Scientist: Which surface does this binder cover? The target is a glutaredoxin domain-containing protein from Oxalobacter, and the design is a 72-residue minibinder.

Target sequence: MKESIEMYVVEGHEACELACRFLESKGIPFKKIVVGVDMNLAVEMWARSGCHTLPQIFIGYDHVGGLPDLLDMAESGELERRVKAD

Starting design: MSEEEERRVERVLSEMRETLRRYRRELRARGERGFSPDVIQLFYNILKPQLRGLLTPEVVARFYELLEEVEQ

Here is the predicted structure of the unmutated complex.
């Protein structure tokens, strides 16, 4: 997988946990950006995504969205195509 | 609440004040008036794990007072 996957999360948030578990169940590596470690990461998330909701997921430079968007991408086969792309 | 627990609450809320002020400045720069429900929920979700077991009604009230303070 050439492009990295990054996800903004907070601890104990249901949708964040589901998104993380989903990628883990597929064996897809990703970088977890825990907003609570540095609250200024909330500003970073907003600047990159245009959104205030959690989680926010990126593949390379592309903003995927949140959990529903990740699941939609997986259902369409697009997620698999992106993670196999070199 | 113990003195140690109160100091932790104060530290977390103080750090949150700094971040909220930055967030507010950016909202103003984009022509937005105040904190939307999504923003309020985001900061509550950030606060919750940091104050696990300490989110008494009083502490929650302090969080909302902080939001009002920064929104001015």
């Amino acid at each position: 997988m050439k492009e990295s996957i990054e996800m903004y999360v907070v601890e104990g948030h249901e949708a964040c946990e589901l998104a993380c578990r989903f990628l883990e169940s597929k064996g897809i590596p990703f970088k977890k950006i825990v907003v609570g470690v540095d609250m200024n990461l909330a500003v970073e998330m907003w600047a990159r995504s245009g959104c205030h909701t959690l989680p926010q997921i990126f593949i390379g430079y592309d903003h995927v969205g949140g959990l529903p968007d990740l699941l939609d991408m997986a259902e369409s086969g697009e997620l698999e195509r992106r993670v196999k792309a070199d | 609440m113990s003195e140690e627990e109160e100091r932790r609450v104060e530290r977390v809320l103080s750090e949150m004040r700094e971040t909220l002020r930055r967030y507010r400045r950016e909202l103003r720069a984009r022509g937005e008036r105040g904190f939307s429900p999504d923003v309020i929920q985001l900061f509550y979700n950030i606060l919750k794990p940091q104050l696990r077991g300490l989110l008494t009604p009083e502490v929650v009230a302090r969080f909302y007072e902080l939001l009002e303070e920064v929104e001015q």

Colleague: It covers a largely nonpolar helical stretch and neighboring loops. The binder's first helix lies against the target's Met39, Asn40, Val43 and Trp46, with binder Tyr23 hydrogen-bonding to target His52. Its second helix runs from the target's His52, Thr53 and Leu54 toward His13, Val35 and Gly36. All the structures and binding effects we discuss are computed, not measured.

Scientist: The first step changes the binder's glutamate 26 to tryptophan and aspartate 38 to threonine. Is that tolerated?

Colleague: No, predicted affinity falls sharply. In the starting design, Glu26 rests on target Trp46 and Asp38 on target Thr53. The variant has no reliable pose, so I can't describe new contacts or blame either edit.

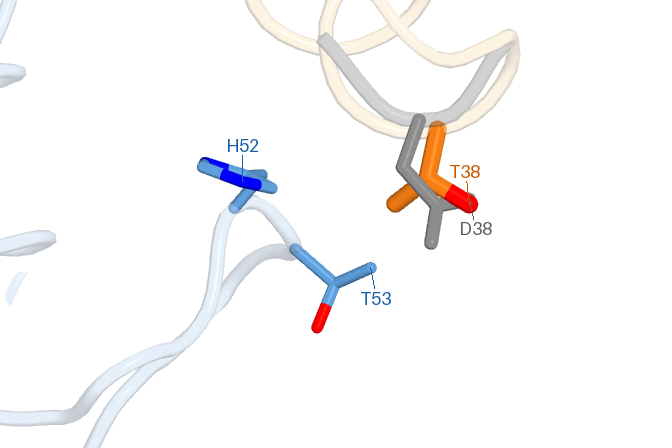
Aspartate 38 to threonine, overlaid on the earlier pose near target His52 and Thr53, with the old side chain gray, the new one orange and target residues blue. Each close-up shows one of several predicted models, with close polar atoms joined by dashes; only those that persist from model to model count as bonds in the text.

Scientist: How would you rate glutamine 50 to leucine, in the second helix?

Colleague: Positive, most likely: predicted binding improves. Gln50 hydrogen-bonds to the backbone of target Gly36, whereas leucine only grazes Gly36 and Met39. A nonpolar side chain may be cheaper to shield from water here, though such light contact explains little. This becomes the current lead, on which further edits build.

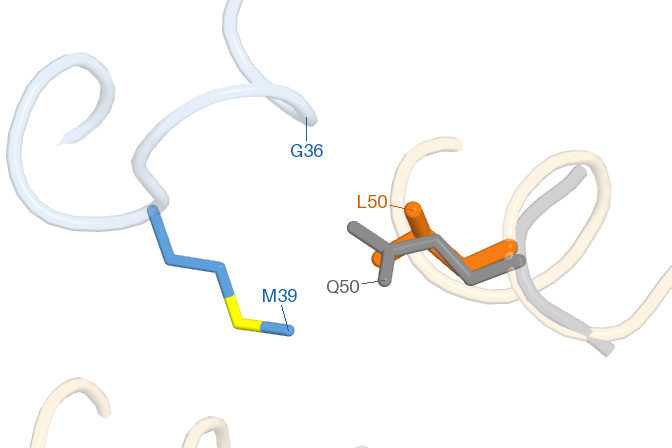
Glutamine 50 to leucine, beside target Gly36 and Met39.

Scientist: Do isoleucine 46 to methionine and proline 49 to histidine impair binding?

Colleague: Yes, severely, in the prediction. Ile46 sits against the target's Val35 and Met39, while methionine meets Gly36, Asp38 and Met39. Position 49 trades target Glu11 for Val37. The binder shifts, and its Tyr23 leaves target Ala42 and Val43, so the pair seems to disturb even the other helix's fit.

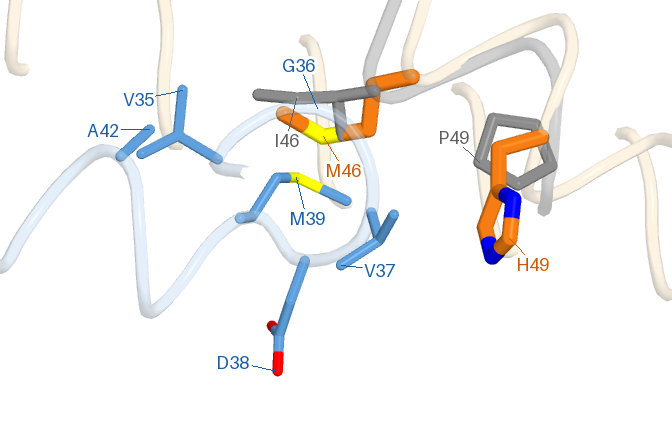
Isoleucine 46 to methionine and proline 49 to histidine near target Val35 through Met39, with the old binder overlaid on the new pose.

Scientist: Can it tolerate valine 39 to threonine with leucine 50 to isoleucine?

Colleague: No, much of the predicted affinity is lost. Binder Val39 packs against target His52, and threonine hydrogen-bonds to it instead. Ile50 skims the same residues as leucine, while binder Pro49 loses target Glu11. Either edit could be responsible, but a new hydrogen bond evidently guarantees nothing.

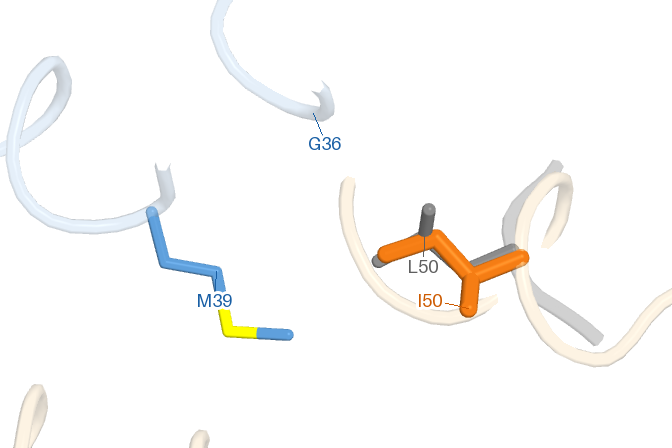
Leucine 50 to isoleucine, beside target Gly36 and Met39.

Scientist: What is your rating for leucine 42 to proline?

Colleague: Strongly negative, most likely, with no dependable pose predicted. Binder Leu42 nestles among the target's Met45, His52 and Leu54. Proline has less reach and lacks the backbone hydrogen that a helix needs, so it probably spoils both the packing and the helix.

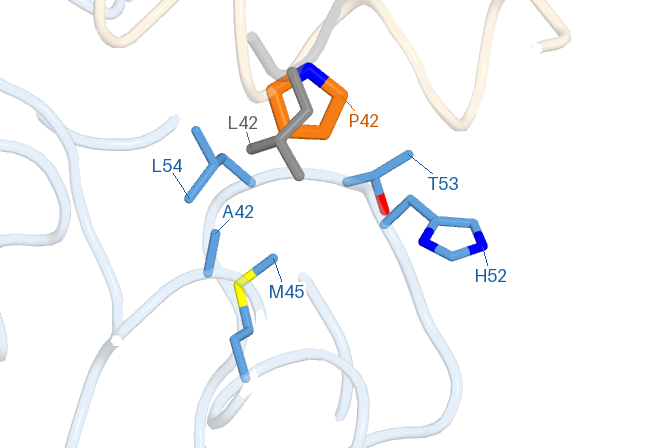
Leucine 42 to proline, overlaid on the earlier pose near target Met45, His52 and Leu54.

Scientist: Does binding suffer with aspartate 38 to glycine and proline 49 to valine?

Colleague: Yes, predicted binding is far weaker. Glycine gives up target Thr53 and hardly reaches His52, and valine only brushes target Val10 and Glu11. Binder Tyr23 also loses its packing and hydrogen bond with target His52. Glycine may loosen the helix, but the edits aren't separated.

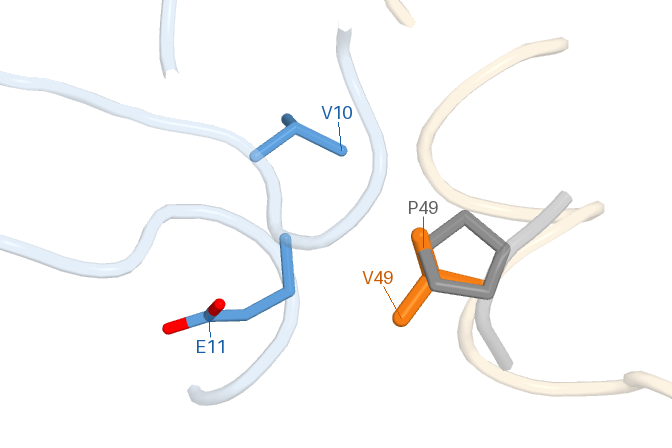
Proline 49 to valine, beside target Val10 and Glu11.

Scientist: Is valine 39 to leucine tolerated on its own?

Colleague: No, modelled affinity drops steeply. Leucine still lies against target His52, and binder Tyr23 even gains a hydrogen bond to the backbone of target Ala42. The contacts don't explain the loss; perhaps this spot needs valine's compact, nonpolar shape.

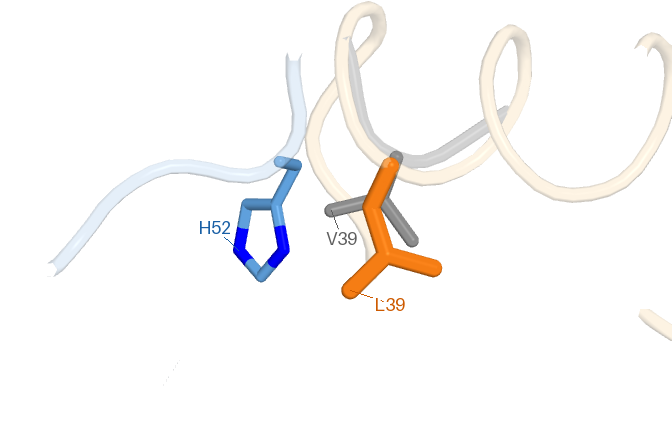
Valine 39 to leucine, beside target His52.

Scientist: Rate proline 49 to isoleucine for me.

Colleague: Very negative, by the prediction. Isoleucine meets the target's Val10 and His13 instead of Glu11. Meanwhile binder Asn45 loses target His13, binder Asp38 moves from target Thr53 to His52, and binder Arg22 leaves target Val43. Proline's constrained backbone may help seat this helix.

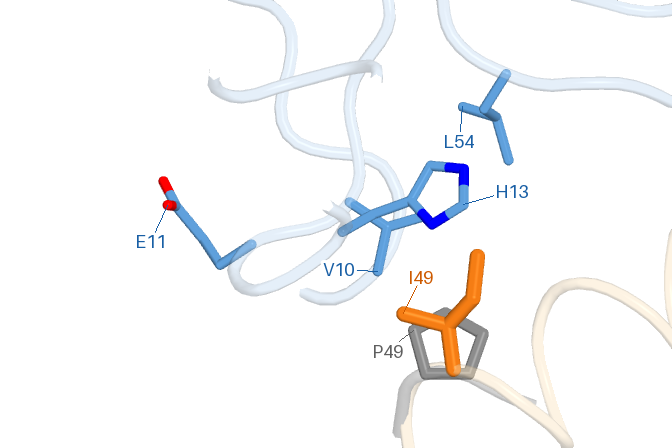
Proline 49 to isoleucine near target Val10, Glu11 and His13, with the old binder overlaid on the new pose.

Scientist: Do arginine 30 to histidine and phenylalanine 43 to leucine weaken binding?

Colleague: Yes, greatly, as computed. His30 keeps arginine's contact with target Trp46, and Leu43 meets target Met39, where phenylalanine just grazed Ala42. But binder Met16 slips from target Met39 to Val37, and binder Glu26 loses Trp46. The first helix seems to sit less well, through either edit or both.

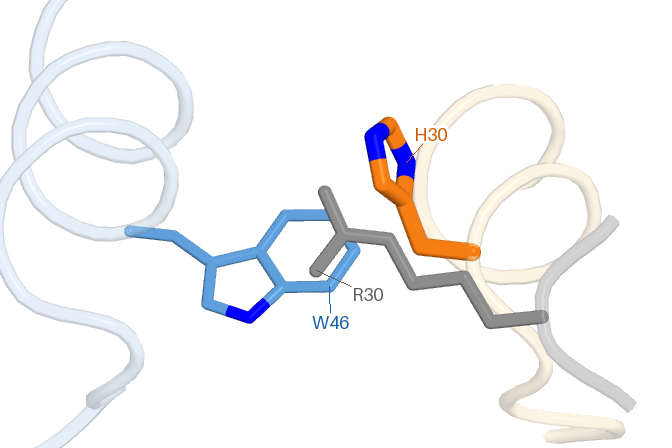
Arginine 30 to histidine, beside target Trp46.

Scientist: Does affinity survive leucine 27 to tyrosine with arginine 30 to methionine?

Colleague: No, the predicted loss is large, and the pose becomes uncertain. Both original side chains lean on target Trp46. Tyrosine might crowd that ring, or arginine's charge might be missed, since cations pair well with aromatic faces.

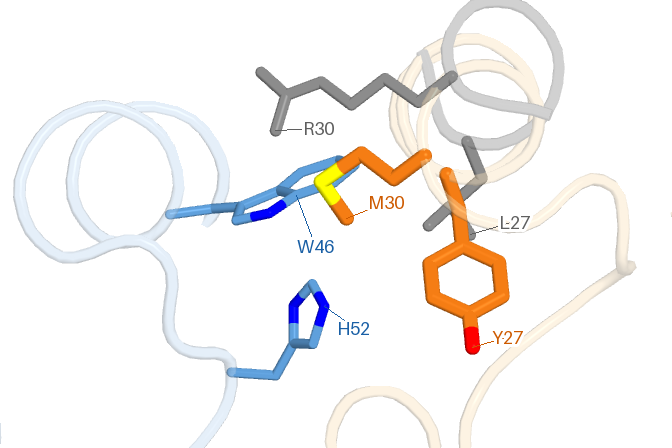
Leucine 27 to tyrosine and arginine 30 to methionine, overlaid on the earlier pose near target Trp46 and His52.

Scientist: Positive, negative or null for proline 49 to phenylalanine with arginine 52 to valine?

Colleague: Heavily negative, most likely. Phenylalanine keeps proline's contact with target Glu11 and adds Val10, Val34 and Gly36, yet modelled binding is worse. Binder position 52, in a loop, makes no lasting contact either way. I suspect the loss of proline, without proof from this pair.

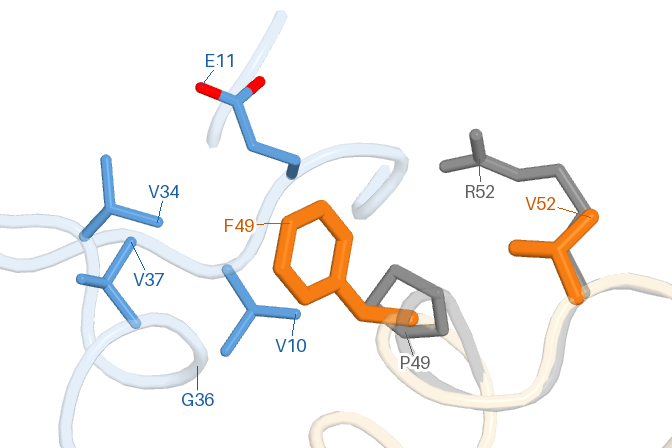
Proline 49 to phenylalanine and arginine 52 to valine, with target Val10, Glu11, Val34 and Gly36.

Scientist: Is binding impaired by threonine 19 to glutamine, in the first helix?

Colleague: Yes, badly, according to the prediction. Threonine rests on target Met39. Glutamine also reaches target Val37 and Asp38 and hydrogen-bonds to the Met39 backbone. However, binder Met16 loses Met39, and binder Leu42 loses target Met45. The longer side chain seems to gain its contacts at the expense of nonpolar packing.

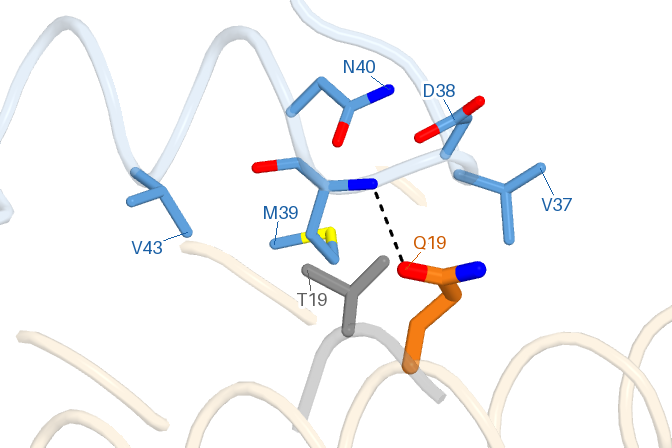
Threonine 19 to glutamine, beside target Val37, Asp38 and Met39.

Scientist: Is arginine 52 to asparagine tolerated?

Colleague: Yes, with predicted affinity about unchanged. Neither side chain holds steadily onto the target, which probably explains the indifference. The current lead keeps its arginine.

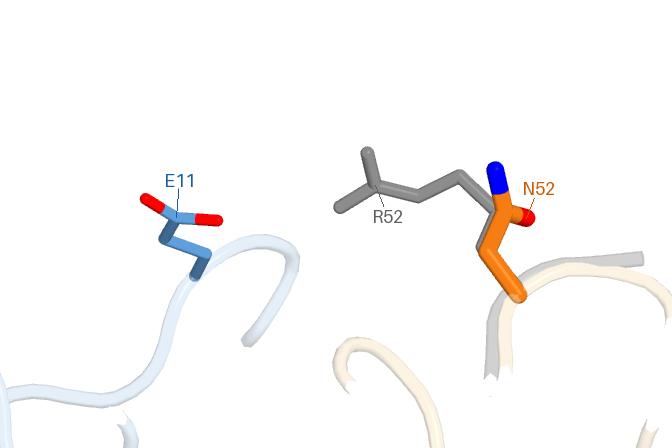
Arginine 52 to asparagine, shown with target Glu11.

Scientist: How does proline 49 to tyrosine rate?

Colleague: Sharply negative, most likely. Tyrosine leaves target Glu11 for Val10 and His13, and binder Phe43 settles against target Ala42. With isoleucine also predicted to bind far worse, I infer that proline's own geometry matters more than added surface.

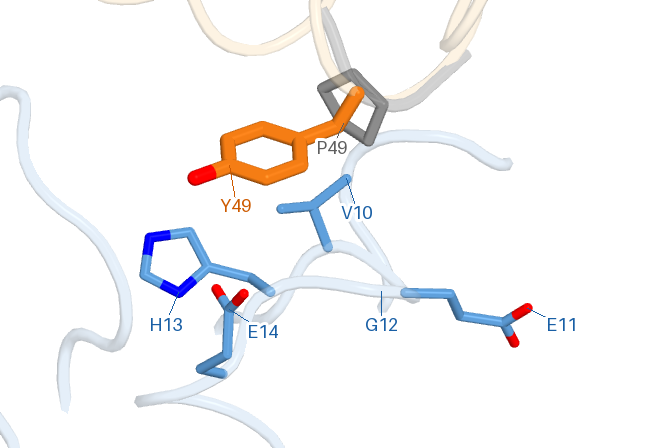
Proline 49 to tyrosine near target Val10 through Glu14, with the old binder overlaid on the new pose.

Scientist: Does arginine 22 to methionine impair binding?

Colleague: No, predicted binding is left roughly intact. Arg22 hydrogen-bonds to target Asn40 and lies against Val43. Methionine simply packs against Asn40, while binder Thr19 picks up a hydrogen bond to it, which may compensate. The edit isn't carried forward.

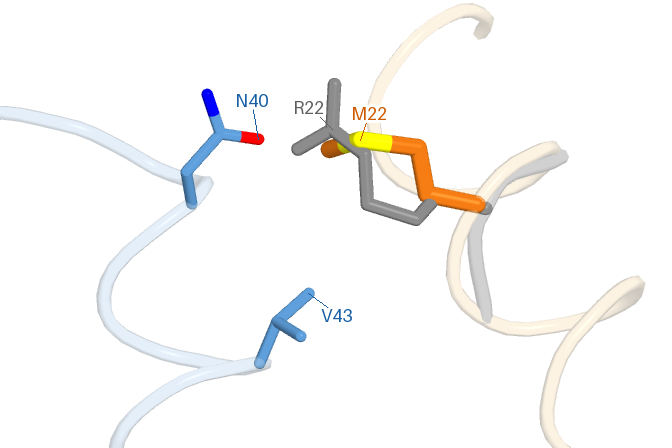
Arginine 22 to methionine, beside target Asn40 and Val43.

Scientist: Can it accept arginine 22 to glutamate with leucine 50 to glutamate?

Colleague: No, predicted affinity collapses, and no trustworthy pose emerges. The edits put acids where the binder meets the target's Asn40 and Val43, and its Gly36 and Met39. Burying charge is costly, and repulsion from this acidic target could contribute, though I can't say which edit matters more.

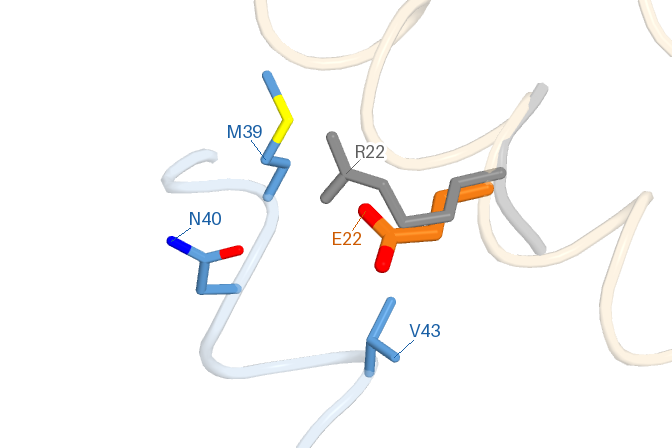
Arginine 22 to glutamate, shown with target Met39, Asn40 and Val43.

Scientist: Where would you place threonine 19 to tyrosine?

Colleague: Deeply negative, most likely; the prediction finds no convincing pose. Threonine's small side chain fits against target Met39. Taken with glutamine, this suggests there is little room for anything larger.

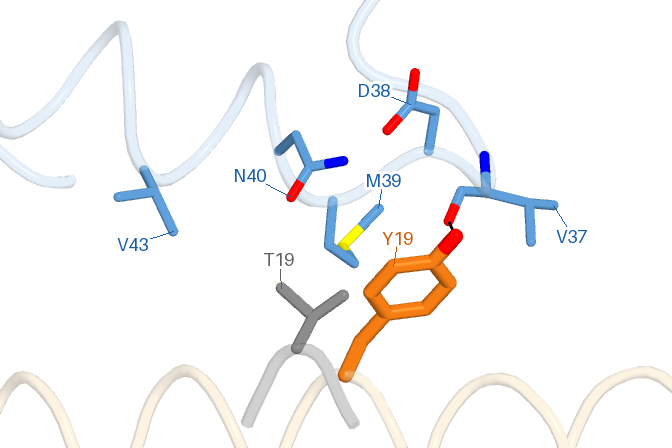
Threonine 19 to tyrosine, shown with target Val37 through Asn40 and Val43.

Scientist: Do glutamate 26 to leucine and leucine 27 to isoleucine impair binding?

Colleague: No, they improve predicted binding. Both old side chains contact target Trp46. Ile27 still does, while Leu26 lightly touches Val43 and Trp46. Binder Glu32 now packs against and hydrogen-bonds to target His52, and binder Phe43 meets target Ala42. Removing a charge beside a nonpolar patch may help, but the credit belongs to the pair, which joins the current lead.

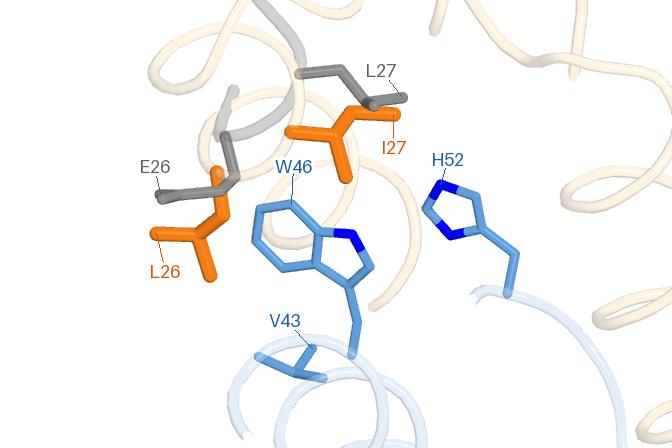
Glutamate 26 to leucine and leucine 27 to isoleucine, near target Val43, Trp46 and His52.

Scientist: Which design comes out best overall?

Colleague: That one, carrying Leu26, Ile27 and Leu50. It is predicted to bind far better than the start, with a confidently modelled interface.

Final design: MSEEEERRVERVLSEMRETLRRYRRLIRARGERGFSPDVIQLFYNILKPLLRGLLTPEVVARFYELLEEVEQ

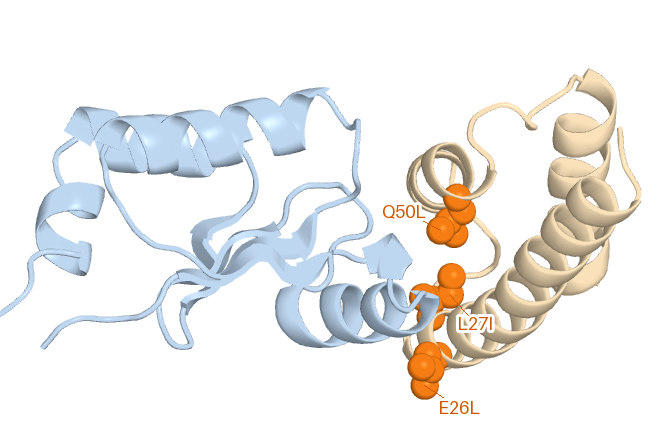
The whole final complex, with the target pale blue, the binder pale orange and the side chains that differ from the start as orange spheres.

Scientist: So what does this target want from a binder?

Colleague: The predictions favor close nonpolar packing around the target's Met39, Trp46 and His52. On the binder, that means Met16 and a small Thr19 against Met39, and Ile27 and Arg30 against Trp46, with Leu26 alongside. Tyr23 and Glu32 supply hydrogen bonds to His52, while compact Val39 packs against it and Leu42 spans it, Met45 and Leu54. Farther along, they favor Ile46 against target Val35, proline at 49 and leucine at 50, though some of these residues are never varied alone.

Binder position 22 accepts methionine and position 52 asparagine. The predictions argue against larger side chains at 19 and 39, proline at 42, replacing Pro49, and acids at 22 and 50 together. Extra contacts count for little when the existing fit is disturbed.